An exposed β-strand edge poses a particular chemical problem: its backbone offers hydrogen bonds to any strand that can line up with it, so recognition also depends on the side chains nearby. At this site on a UTRA domain-containing protein from Escherichia, those side chains mix charged groups with aromatic and aliphatic patches.

Target sequence: MGYIPLSDIIRKNLELDIHVHTVFCIKRIRYMGSTPLGIQTSWLALNDGQEITLEELLATGSLYILLEEKLAIKPLEATEIISARLPSPLERQLLELTADDVVLSCTRVTLSVERKPMEYVEMVYPASRYSYKARITKDSFSV

Starting minibinder: SEFIIVLRMFFDDDLNITKVKVYLYRYEDGKWTLIAEREVTLKDSISPDDFEALKLSFLKLLQ

Predicted structure:
């Protein structure tokens, strides 16, 4: 985790000024045993020189609690788009996917109480691993 | 047929989610058409991590 070059997509979603060239990034792969369950990438709109550490994140157990306590950044609302797509080659490798697998892509922008984007996050889940857990019956649809 | 789900989530002062607005869109004839929307007010606010688990359960029900 740390500062990386700012891409145009992330600049747009975080509404960052054109003179901003780097963004703080956190990437996590979630596992059950040795099986990868998903990839979470978070891009944070921090002020110059602000940072958080892995030790601080592990100690609090919550990114948003850490952001409020250390940096006075407080969330107000978020908008998330959930879609299905084919995985990238890297996502196939990291999630141990087969040729027929599809992923759920969840992208979220969180606004602060100042109504400025504070976090852009992408969560990528293997669709087959999550759709298998929920057995769907006609009784479930009629509720 | 191609679908997306849009969620708007609202946080309380304790950094928990208290309300979610859900929108379902379908891609038809070159555009996204809103086909359903629903507001869910949570009885008790939940953490973002707990909401993530709930969201995945909802997606399986919509399939």

All structures and binding outcomes here are computed predictions, not measurements.

In the starting design, binder residues I5, L7, M9 and F11 form backbone hydrogen bonds with target I82, E80, A78 and L76, respectively. A binder helix lies alongside, against target Y64, Y125 and Y130. Each mutant is made from, and compared with, the working design, meaning the best so far.

## Mutant 1

L7N+R8K+M9I+F10H leaves predicted binding about the same. On the pairing strand, N7 trades packing against target E80 and I82 for an extra hydrogen bond to E80. K8 gives up the salt bridge to target E77 and hydrogen-bonds to T79, I9 shifts from target R108 to E80, and H10 only grazes target E77. The backbone pairing survives, which may explain the tolerance. The starting design stays.

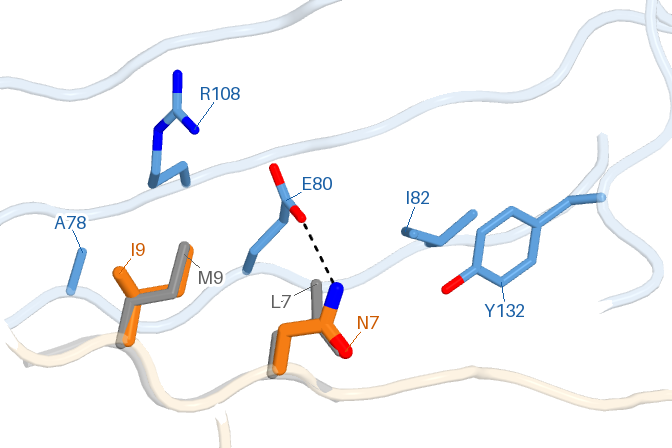
M9I and L7N, with old side chains gray, new ones orange, and target residues including A78, E80, I82 and R108 blue. In every panel, a dashed line is a polar contact in that particular model; the text goes by what most predictions agree on, which may be fewer bonds.

## Mutant 2

V6I+R8I+F11H+L15I is predicted to impair binding severely, and no reliable complex emerges. Beforehand, F11 lies against target Y64 and P75 through A78, while L15 shares Y64 and P75. A smaller, more polar histidine may suit this patch poorly, but R8's salt bridge is also removed, and no single swap can be blamed.

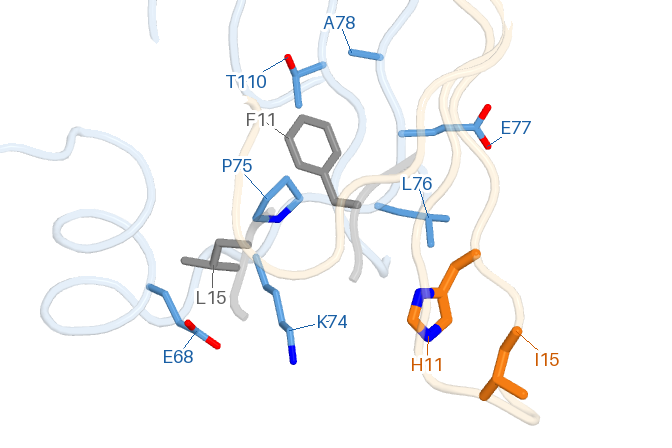
F11H and L15I laid onto the earlier design's pose, near target E68, K74, P75 and L76.

## Mutant 3

With L56F, predicted binding is stronger. Leucine at this helix position touches target Y125 and Y130; phenylalanine keeps both and also reaches I82, L104 and C106. The larger ring appears to fill a hydrophobic recess, outweighing some packing lost at binder I4, L7 and P48. This becomes the working design.

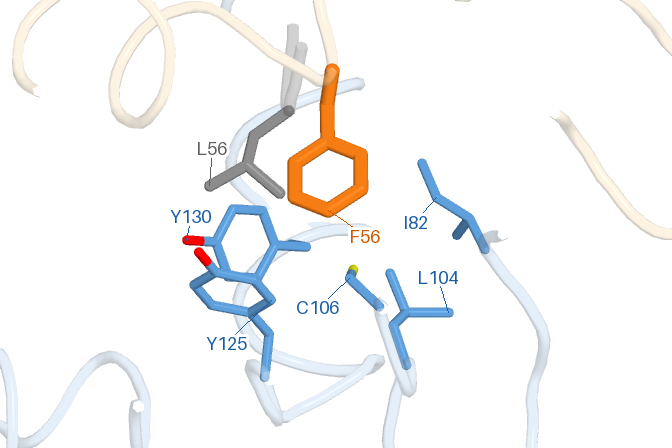
L56F among target I82, L104, C106, Y125 and Y130.

## Mutant 4

The predicted effect of I5L+F10Y+F56M+L59H is strongly negative. The binder cannot be placed with confidence, so only the old contacts offer clues. Flexible methionine may fill the recess less well than the F56 ring, although the swaps at I5, F10 and L59, next to the target strand, could also contribute.

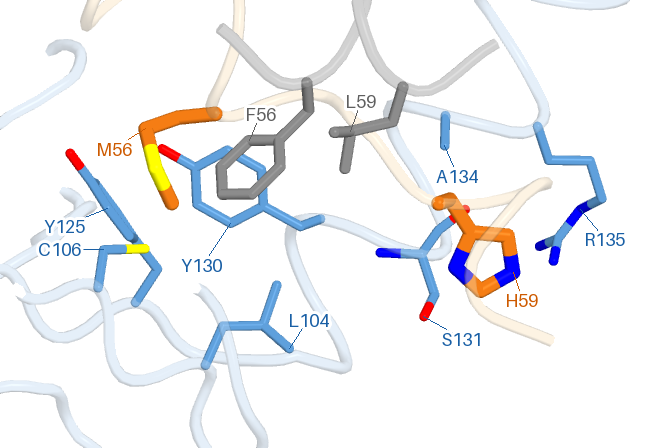
F56M and L59H overlaid on the earlier design's pose, with target L104, C106, Y125 and Y130.

## Mutant 5

L54I is predicted to improve binding. Neither side chain at this helix position makes steady contact with the target, so the contacts do not explain the gain. The swap is carried forward.

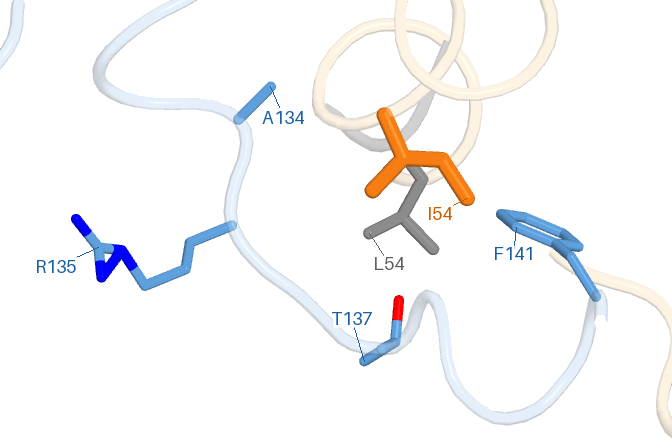
L54I with target A134, R135, T137 and F141.

## Mutant 6

E52D+F58V+K60G is predicted to be tolerated, with no clear gain. The shorter D52 keeps the salt bridge to target R108 and remains near the like charge of target E80. V58 picks up target F141, while position 60 has no steady contact either way. Packing gained and lost elsewhere seems to balance, and the working design is unchanged.

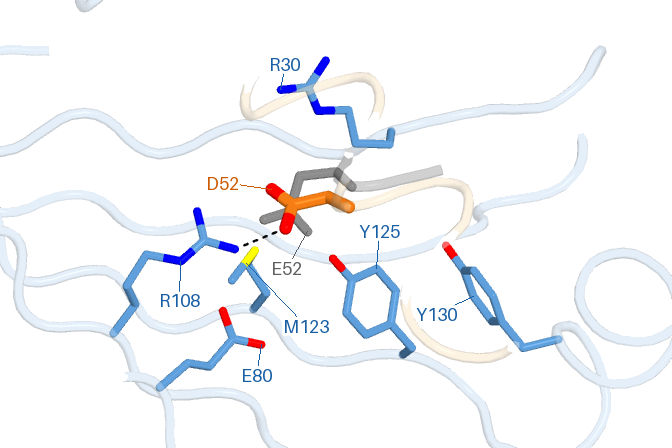
E52D near target E80, R108, M123 and Y125.

## Mutant 7

Predicted binding is much weaker for F11Y+K55Y+S57K, which has no dependable bound arrangement. Tyrosine adds a hydroxyl to the closely surrounded F11 ring, and at position 55 it removes the charge that pairs with target E80. Either could be costly; S57 has no steady contact to lose.

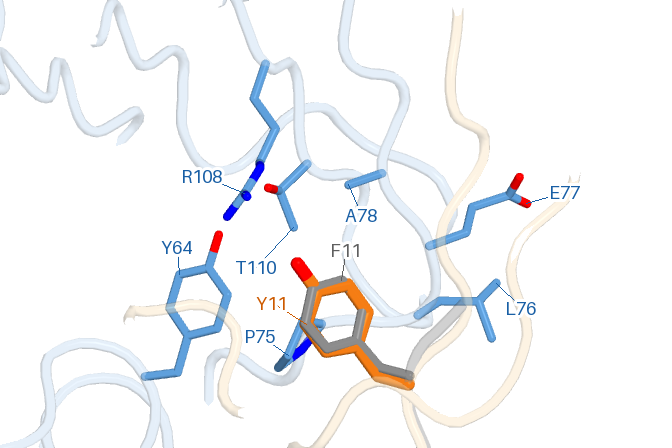
F11Y beside target Y64, P75, L76 and R108.

## Mutant 8

L7V+F11Y+K55Q is predicted to be highly damaging. Again the binder's position is uncertain. This mutant shares with the previous one both the added hydroxyl and the loss of K55's charge, so those explanations remain entangled. Valine may also fall short of target I82, which L7 touches.

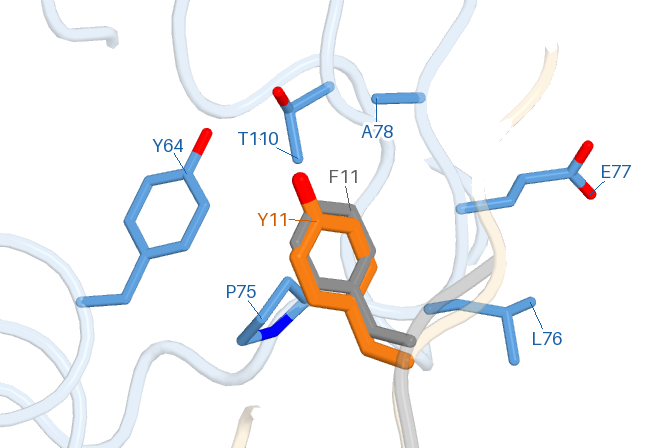
F11Y with target Y64, P75, A78 and T110.

## Mutant 9

For L7R+F10E+L15V+K60Q, predicted binding is far weaker, with no trustworthy complex to inspect. In the old arrangement, E10 would put a negative charge beside target E77, and R7 a charged group near hydrophobic target I82. V15 would shorten a side chain that reaches target Y64 and I65. Any of these might contribute.

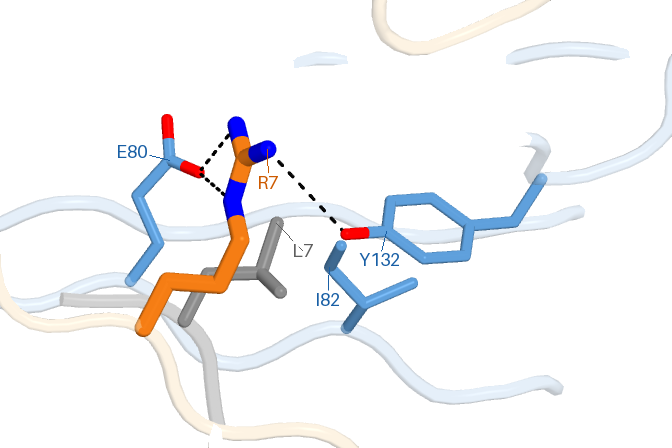
L7R near target E80, I82 and Y132.

## Mutant 10

I5V+R26E+D49E is predicted to be advantageous. V5 retains the backbone hydrogen bond to target I82, and position 26 makes no steady target contact. Where D49 only brushes target G61, the longer E49 rests against S62. That added reach may help, but it is not tested alone. All three swaps enter the working design.

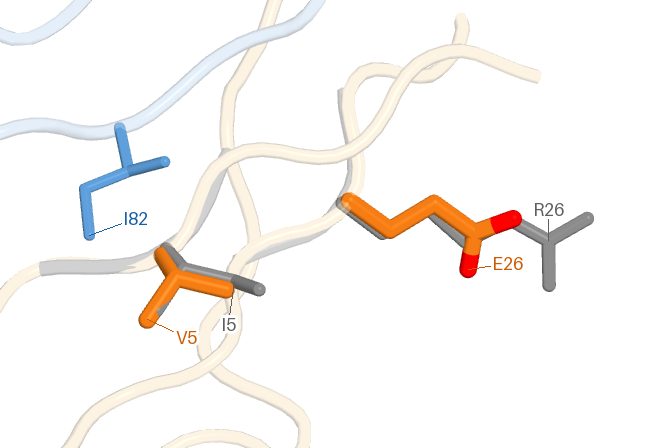
I5V and R26E, shown with target I82.

## Mutant 11

F11W+E49Y+F56D has a strongly negative predicted effect and yields no convincing complex. Aspartate would bring a charge into the recess lined by target I82, L104 and C106, where shedding its water is probably expensive. Tryptophan may also crowd the F11 site, and Y49 replaces the side chain touching target S62.

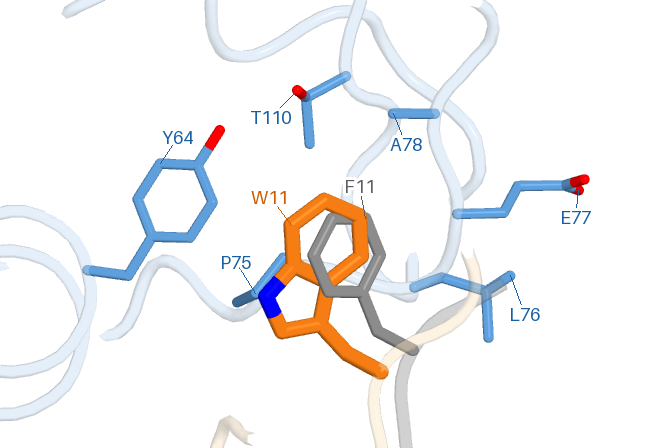
F11W next to target Y64, P75, L76 and A78.

## Mutant 12

F11E alone is predicted to impair binding severely, leaving the binder without a reliable placement. Glutamate could in principle still make the backbone hydrogen bond to target L76, so the side chain is the likely cause. It removes aromatic packing against target Y64 and P75 and brings a negative charge near E77.

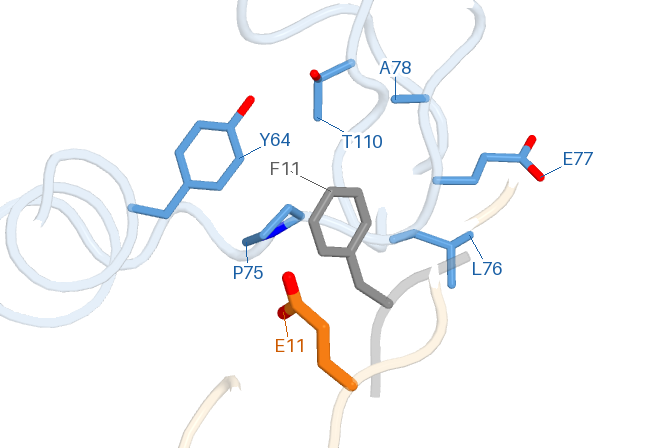
F11E with target Y64, P75 and E77.

## Mutant 13

M9F makes predicted binding much weaker. Like methionine, F9 pairs with the backbone of target A78 and touches A78 and R108, but neighboring binder F11 loses its contact with A78. The rigid ring may crowd its neighbor, though this small change hardly explains so large a loss.

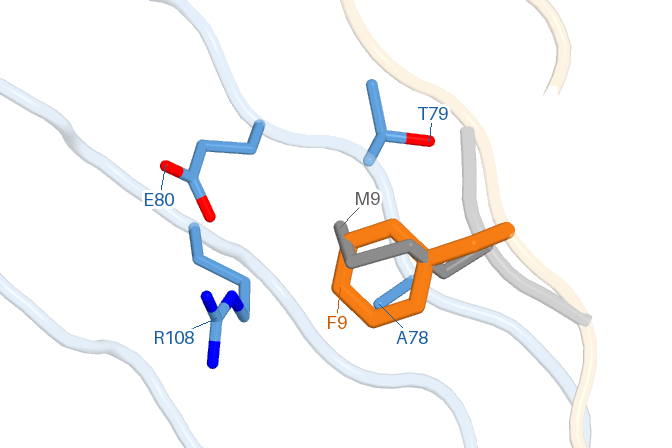
M9F beside target A78, T79, E80 and R108.

## Mutant 14

F11Y+A53W+F56H is predicted to be very damaging. Y11 keeps the contacts of F11, and W53 gains a broad surface including target L37, Y125 and Y130. H56, however, loses target I82, L104, C106 and Y125, touching only Y130 and A134. Vacating the recess is a plausible cause, though not an isolated one, and the new contacts do not compensate.

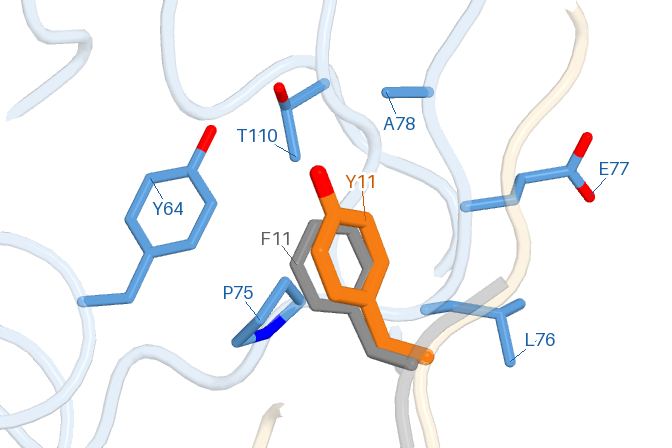
F11Y among target Y64, P75, L76, E77 and A78.

## Mutant 15

The predicted effect of F3Y+L15S+P48I+E52D is positive. S15 gives up much of leucine's packing but keeps target P75 and hydrogen-bonds to E68. I48 touches target R108 as well as Y64, D52 preserves the salt bridge to R108, and Y3 has no steady contact. Binder D13 and E49 also gain hydrogen bonds to target K74 and L63, respectively. Polar contacts may offset the lost packing, but the credit belongs to the set, which is carried forward.

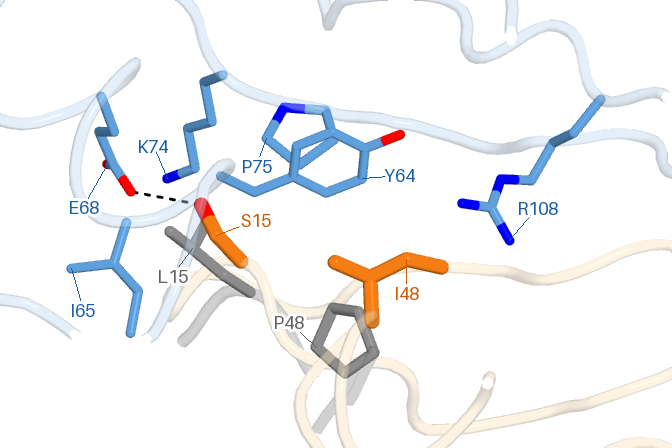
L15S and P48I with target Y64, E68, P75 and R108.

## Mutant 16

S57E is predicted to be neutral. Neither serine nor glutamate steadily engages the target from this helix position, which fits the lack of change. The swap is not kept.

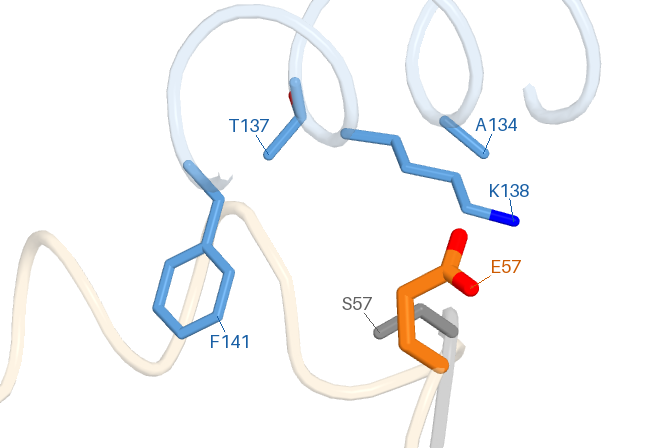
S57E with target A134, T137, K138 and F141.

## Mutant 17

With I4K, predicted binding is essentially unchanged. Isoleucine rests on target I81, whereas lysine only skims I81 through S83, and binder F56 loses contact with target C106. Packing at this end of the strand seems to matter little. The working design keeps I4.

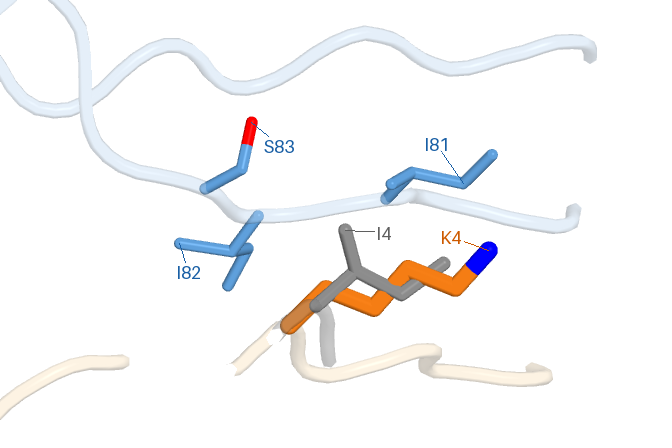
I4K alongside target I81, I82 and S83.

## The final design

The best design is mutant 15, which carries F3Y+I5V+L15S+R26E+P48I+D49E+E52D+L54I+L56F relative to the start. Its predicted binding is much stronger than the starting design's, and its interface is modelled with confidence.

Final sequence: SEYIVVLRMFFDDDSNITKVKVYLYEYEDGKWTLIAEREVTLKDSISIEDFDAIKFSFLKLLQ

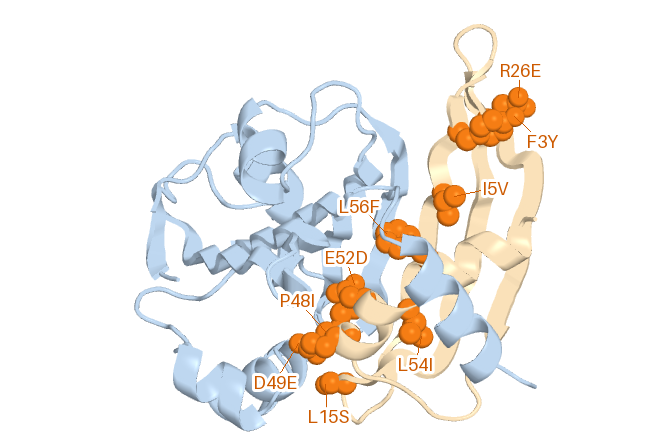
The whole final complex, with the target pale blue, the binder pale orange, and side chains that differ from the start as orange spheres.

The predictions favor a binder strand paired with the target's edge through positions 5, 7, 9 and 11, supported by two phenylalanines. F11 covers target Y64 and P75, and F56 fills the recess formed by target I82, L104, C106, Y125 and Y130. Every mutant replacing either ring has much weaker predicted binding, although only F11E and the gain from L56F test these positions alone. Position 9 suits methionine and, in one combination, accepts isoleucine.

Around this core, the favored design pairs binder R8, D13, D52 and K55 with the opposite charges of target E77, K74, R108 and E80, though the R8 bridge appears replaceable. Polar S15 and E49 hydrogen-bond to target E68 and S62, and hydrophobic I48 meets target Y64. Positions 4 and 57 each tolerate a charged swap. The predictions argue against an acid at binder position 11, phenylalanine at 9 and, less directly, polar or charged side chains at 56.